The starting design is a 68-residue minibinder that lays two helices, joined by a loop, across a mostly helical face of an AraC-type DNA-binding protein from Eubacteriales. All structures and binding effects described here are computed predictions, not measurements.

Target sequence: MLLRFHENDIESILTKDSTGNSVTEILNYLNRHYQSVTLREAAKHFGYSTSHFSTLIKESTGRTFLQIIRDIKLNQACHALRETSLSNLAICELVGYESPEHFMRTFKKTYGMTPGEYRKKNRE

Starting design: NRRRERLKQMPRDLQRGKERALEALVRVFRRAPELGDEGEGTRRAIDAIFDANFAIERIQLRVLRELQ

Predicted complex (target, then binder):
């Protein structure tokens, strides 16, 4: 998914049936805002202190906030590699990595190949 | 008509599918070690679940635009 969803459209129609803050609601929020959202901003959005929110995420999912954000950014980078001809630098910026070097290293660690190798393997 | 009534119900039906996908994601996350050595099969599962969630959300947005 390369385009940002319009969160208000979905939430405004579905919220009246929601029962409150669930882990899946938190994960949906992170999926929509992954490029720039901080732990503090996400905690504030759901009405938690930062420390309580951090603990809630780790206990509920087994992963930290930053690990989840990384997982989302890498998933979206894979989408961009398969669906566009954007450069590695452009994809790095698109998904919100500050450093191309960190992006390339993290990608290779996670997928066992470089972004270029990934694109070549999935072009066909 | 029946087609329009089904379109009105679709966003709620699709929301349940997203919730089930994210519940599956949590189960996969809890099996993967925090150390990040999650293996190729686990990584593919994580990516497939995120892909499904994003695809469902895209369909929800199309249906909501059609209903306005």
């Amino acid at each position: 998914m390369l385009l940002r969803f319009h969160e208000n459209d979905i939430e405004s129609i579905l919220t009246k049936d929601s029962t409150g803050n669930s882990v899946t609601e938190i994960l949906n929020y992170l999926n929509r805002h992954y490029q720039s959202v901080t732990l503090r901003e996400a905690a504030k959005h759901f009405g938690y202190s930062t420390s309580h929110f951090s603990t809630l995420i780790k206990e509920s999912t087994g992963r930290t906030f930053l690990q989840i954000i990384r997982d989302i950014k890498l998933n979206q980078a894979c989408h961009a590699l398969r669906e566009t001809s954007l450069s590695n630098l452009a994809i790095c910026e698109l998904v919100g990595y500050e450093s191309p070097e960190h992006f390339m290293r993290t990608f290779k660690k996670t997928y066992g190949m470089t972004p270029g190798e990934y694109r070549k393997k999935n072009r066909e | 008509n029946r087609r329009r009534e089904r379109l009105k119900q679709m966003p709620r039906d699709l929301q349940r599918g997203k919730e089930r996908a994210l519940e599956a994601l949590v189960r996969v996350f809890r099996r993967a070690p925090e150390l990040g050595d999650e293996g190729e099969g686990t990584r593919r599962a994580i990516d497939a679940i995120f892909d499904a969630n994003f695809a469902i959300e895209r369909i929800q947005l199309r249906v909501l635009r059609e209903l306005q």

From the binder's first helix, Leu22, Val26 and Phe29 cover a target surface that includes Thr24, Leu27 and Thr61. From the second, Arg43, Asp47, Phe50, Asp51 and Phe54 follow the target helix running from Asp71 to Arg82, while Leu61 and Leu64 rest on target Ile10. Each variant is compared with the working design, the best one so far.

The first variant combines R30A and F50N, and predicted affinity decreases sharply. In the starting design, binder Arg30 hydrogen-bonds to the backbone of target Glu59 and Ser60, and Phe50 lies against target Asn31, Asp71, Ile72 and Asn75. The variant cannot be placed reliably on the target, so its contacts are unknown, and either mutation could be responsible.

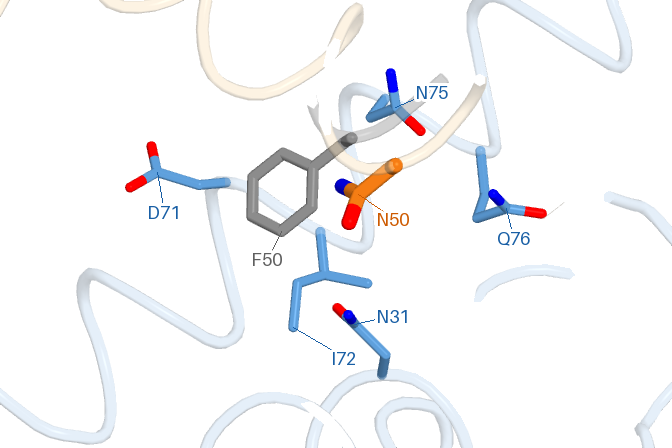
F50N, overlaid on the earlier pose near target Asn31, Ile72 and Asn75, with the old side chain gray, the new one orange and target residues blue. Each close-up shows one of several predicted models, with close polar atoms joined by dashes; the description keeps to bonds found in a majority of the models.

With F50L, predicted affinity increases. Leucine keeps the contacts with target Ile72 and Asn75 but gives up Asn31 and Asp71. Elsewhere, binder Phe29 reaches target Ile68, Phe54 reaches target Ile72 and Lys18 hydrogen-bonds to target Asn28, while hydrogen bonds to target His79 and Asn31 disappear. A smaller side chain that is still hydrophobic may let its neighbours settle closer. This variant becomes the working design.

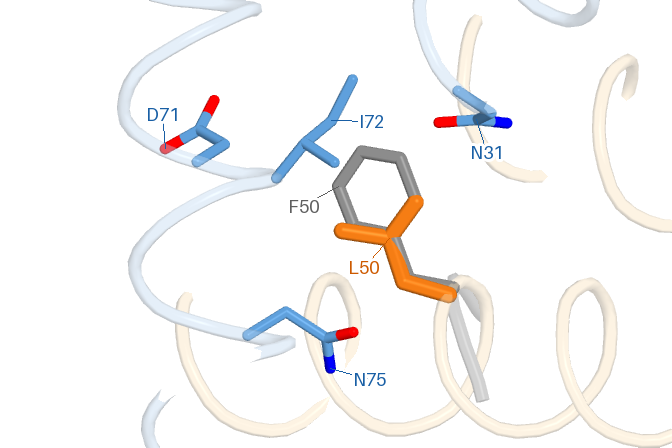
F50L among target Asn31, Asp71, Ile72 and Asn75.

L50S brings a large decrease in predicted affinity. Binder Leu50 covers target Ile72 and Asn75, whereas the serine variant has no dependable binding mode. Serine is probably too small and polar to bury the isoleucine, and leucine stays.

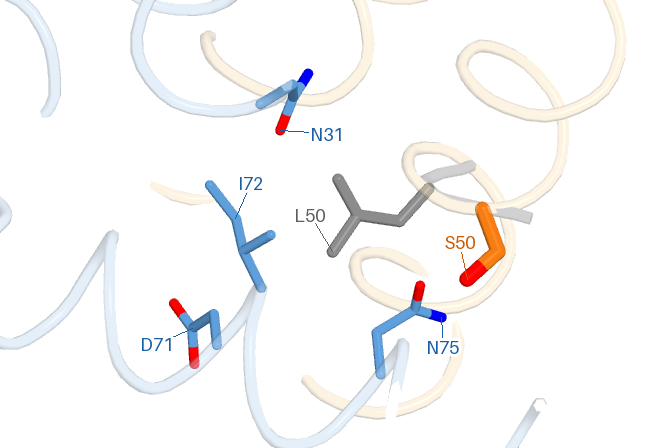
L50S, superimposed on the earlier pose beside target Ile72 and Asn75.

When L50S is paired with E57H, predicted affinity again decreases steeply. Besides the leucine, this removes binder Glu57, which forms a salt bridge with target Arg32, and no convincing complex emerges. Since L50S is so damaging alone, the result says little about histidine.

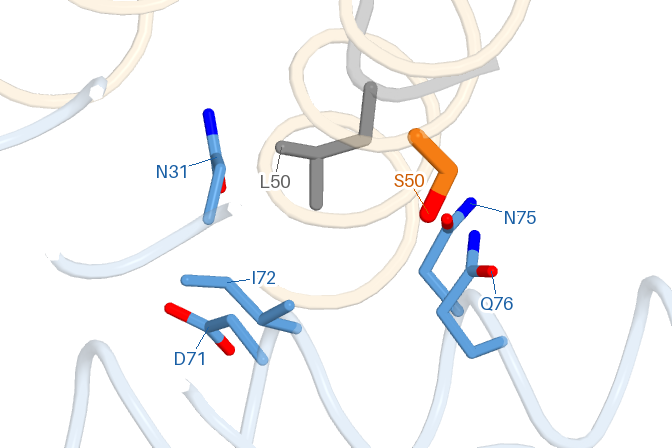
L50S from the paired variant, set on the earlier pose near target Ile72, Asn75 and Gln76.

F29M with E34D leaves predicted affinity about the same. Methionine keeps the phenylalanine's contacts with target Thr61 and Arg63, and trades Ile68 and Asp71 for Leu27. The shorter Asp34 loses a salt bridge to target Lys58, while binder Glu23 now meets target Thr24. A flexible hydrophobic chain seems a workable substitute for the ring, but neither mutation is kept.

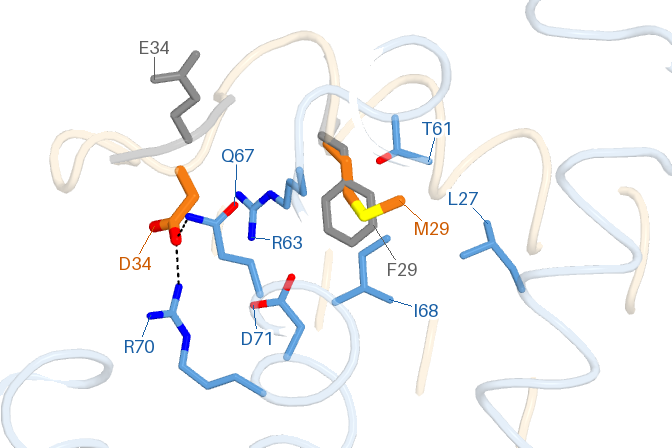
F29M and E34D, with target Leu27, Thr61, Arg63, Ile68 and Asp71.

After D51N, predicted affinity is essentially unchanged. Asparagine preserves the hydrogen bond to target Asn75 but, being neutral, drops the salt bridge to target Arg82. That charge pair apparently contributes little. The working design retains Asp51.

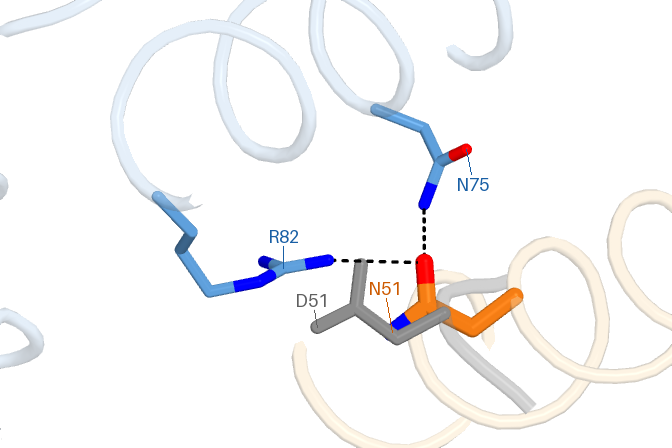
D51N beside target Asn75 and Arg82.

Combining D47N and R58F decreases predicted affinity greatly. Binder Asp47 hydrogen-bonds to target Asn75 and Tyr111, whereas Arg58 only grazes target His79. Disturbing the aspartate's bonds is a plausible cause, but the variant's placement is uncertain and the mutations are not tested separately.

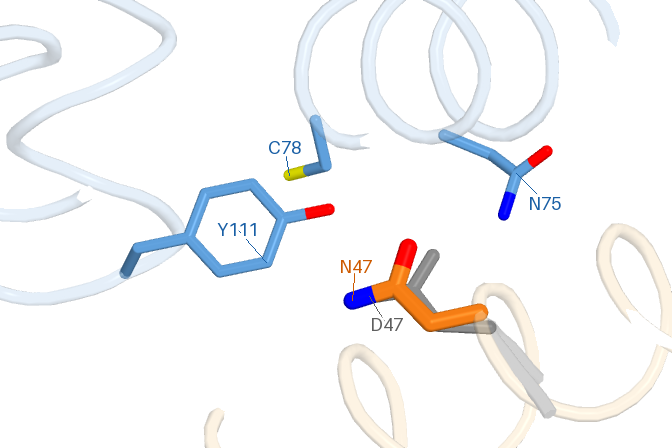
D47N, overlaid on the earlier pose with target Asn75, Cys78 and Tyr111.

The single mutation F29N causes a large decrease in predicted affinity. Binder Phe29 sits among target Thr61, Arg63, Ile68 and Asp71, and with asparagine there is no trustworthy model of the complex. Given that methionine is tolerated, the site probably needs a sizeable, largely nonpolar side chain.

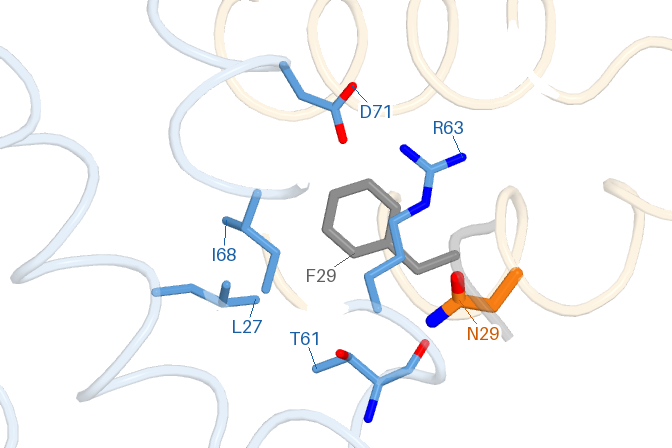
F29N, placed on the earlier pose among target Thr61, Arg63, Ile68 and Asp71.

N53W increases predicted affinity. Binder Asn53 hardly reaches target Asn31, but tryptophan spreads over target Asn28, Asn31 and Arg32 and hydrogen-bonds to Asn28, which loses its bond to binder Lys18. The indole offers both a broad face and a hydrogen-bond donor, which likely suits this polar stretch of helix. Trp53 joins Leu50 in the working design.

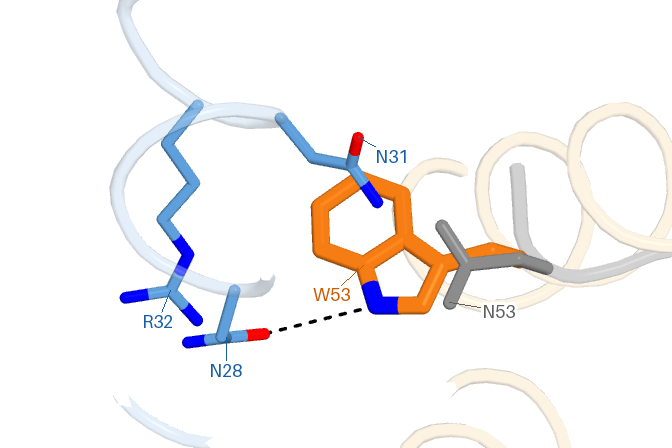
N53W against target Asn28, Asn31 and Arg32.

With I46A and E57Y together, predicted affinity decreases sharply. Binder Ile46 has only marginal contact with target Arg63 and Asp71, while Glu57 pairs with the charge of target Arg32. The variant yields no reliable arrangement to inspect. Losing the salt bridge, the isoleucine's bulk or both could account for the drop, and neither mutation is adopted.

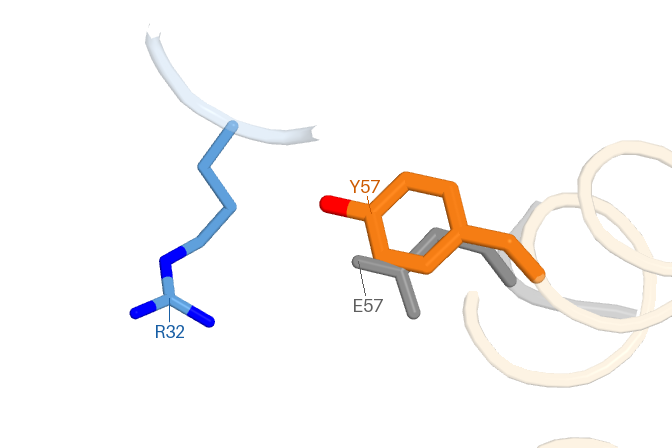
E57Y next to target Arg32.

The next variant carries E19Q and P33A, and predicted affinity increases. Where Glu19 merely brushes target Thr24, glutamine makes a hydrogen bond to it. Ala33 touches target Gly62, whereas the proline has no consistent partner, and removing proline may also steady the first helix. The contributions cannot be separated, and both mutations are carried forward.

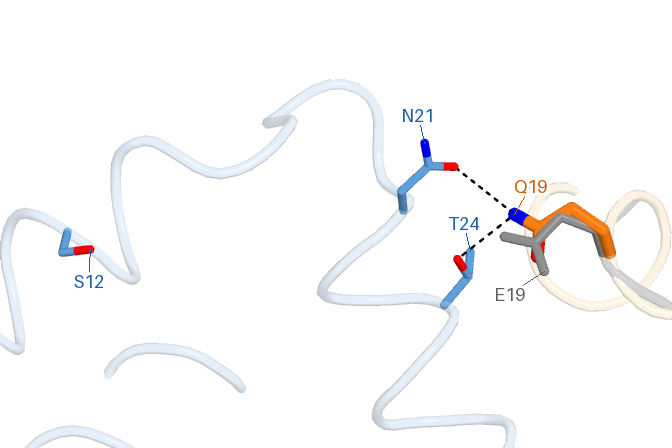
E19Q with target Ser12, Asn21 and Thr24.

Adding P11A and F29Y increases predicted affinity further. Like phenylalanine, Tyr29 lies against target Thr61, Arg63 and Ile68, but it also contacts Asp71 and hydrogen-bonds to it, as a hydroxyl readily does with a carboxylate. Ala11 skims target Ile13 and Leu14, where proline makes no steady contact. Binder Arg43 and Leu50 close in on target Asp71, and Leu64 on target Ile10, though Ala33 slips from target Gly62. The new hydrogen bond is an attractive explanation, but replacing a helical proline may help too. Both mutations enter the working design.

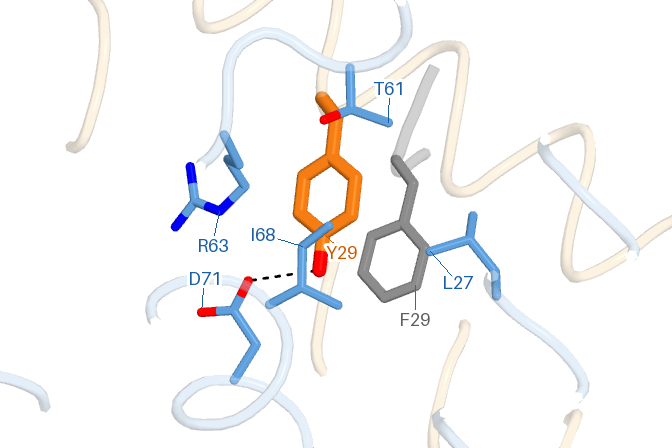
F29Y among target Leu27, Thr61, Arg63, Ile68 and Asp71.

R30L with A33N makes no appreciable difference to predicted affinity. Leucine exchanges the arginine's hydrogen bond to the backbone of target Ser60 for contact with Thr61. Asn33 rests on target Gly62, which alanine now scarcely reaches. These gains and losses may cancel, and the working design stays as it is.

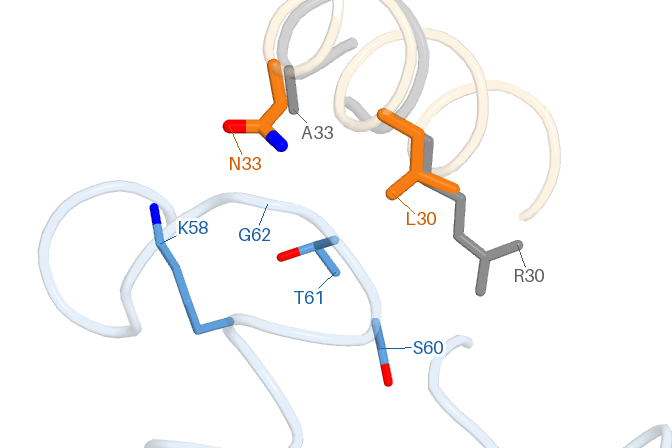
R30L and A33N near target Ser60, Thr61 and Gly62.

On making K18D, predicted affinity decreases greatly. Binder Lys18 sits close to the like charge of target Arg32, so an acid might seem a better partner, yet the variant finds no well-defined position on the target. The contacts do not explain this result, and lysine is retained.

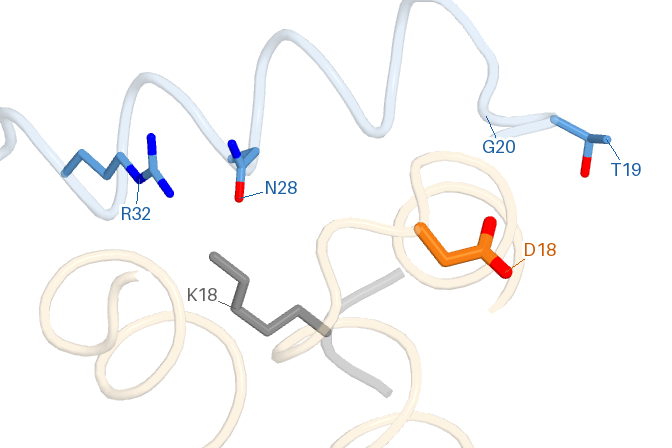
K18D, superimposed on the earlier pose near target Asn28 and Arg32.

D51P and F54V together produce a large decrease in predicted affinity. Binder Phe54 spans target Asn31, Tyr34, Ile72 and Gln76, whereas valine only just reaches Asn75 and Gln76. Pro51 still touches target Asn75 but loses the hydrogen bond to it and the salt bridge to Arg82. Binder Arg43 also loses hydrogen bonds to target Tyr111 and the backbone of Asp71. Proline may distort the second helix, and valine may leave a gap where the ring sat. Neither is kept.

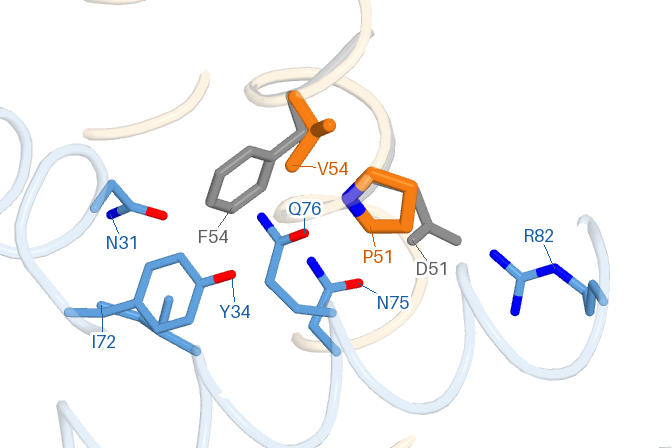
F54V and D51P, with target Tyr34, Ile72, Asn75, Gln76 and Arg82.

With R43I, predicted affinity holds roughly level. Isoleucine stays against target Thr110 and Tyr111 but loses the arginine's salt bridge to Asp71 and its hydrogen bonds. It also removes a positive charge near target Arg63, while binder Lys8 picks up target Asp9 and Ile13, and Leu64 meets target Leu14. These changes may offset the lost bonds. Arg43 remains in place.

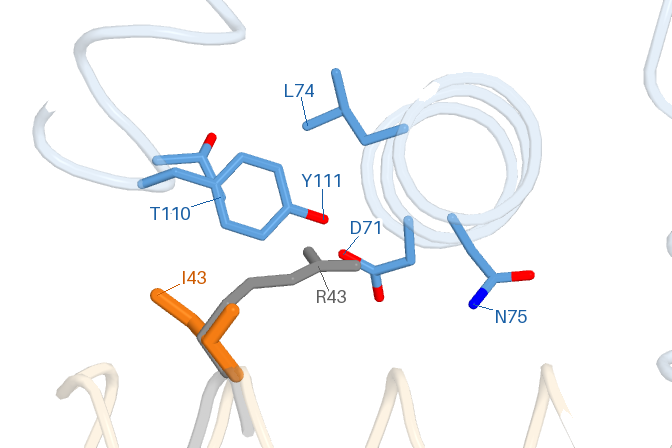
R43I beside target Asp71, Thr110 and Tyr111.

The best design overall carries P11A, E19Q, F29Y, P33A, F50L and N53W, and its predicted affinity is far higher than that of the starting design.

Final design: NRRRERLKQMARDLQRGKQRALEALVRVYRRAAELGDEGEGTRRAIDAILDAWFAIERIQLRVLRELQ

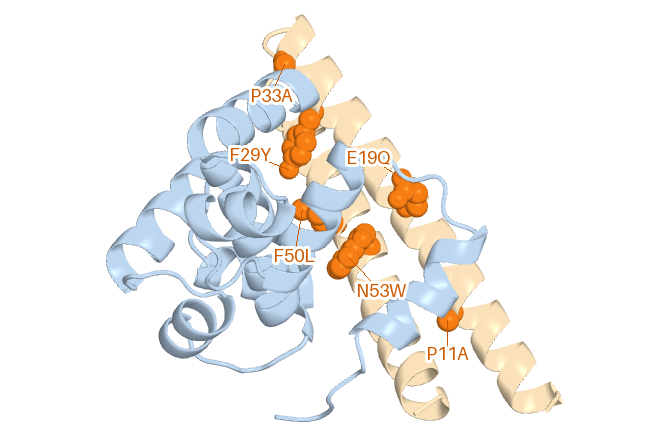
The whole final complex, with the target pale blue, the binder pale orange and side chains that differ from the start as orange spheres.

For this target, the predictions favor a hydrophobic anchor on each binder helix. Position 50, over target Ile72, does best with leucine among the residues tried. Position 29, by target Thr61 and Ile68, calls for a large, mostly nonpolar side chain, with tyrosine also able to bond to target Asp71. Tryptophan at 53 is favored over asparagine for covering target Asn28, Asn31 and Arg32. Paired mutations give less certain support for Gln19, for alanine in place of proline at 11 and 33, and for keeping Ile46, Asp47, Phe54 and Glu57.

Binder positions 30, 43 and 51 can lose their charge at little predicted cost, at least as leucine, isoleucine and asparagine respectively. The predictions argue against small polar residues at 29 or 50 and against aspartate at 18, despite the target arginine nearby. They also disfavor combining a proline at 51 with a smaller side chain at 54.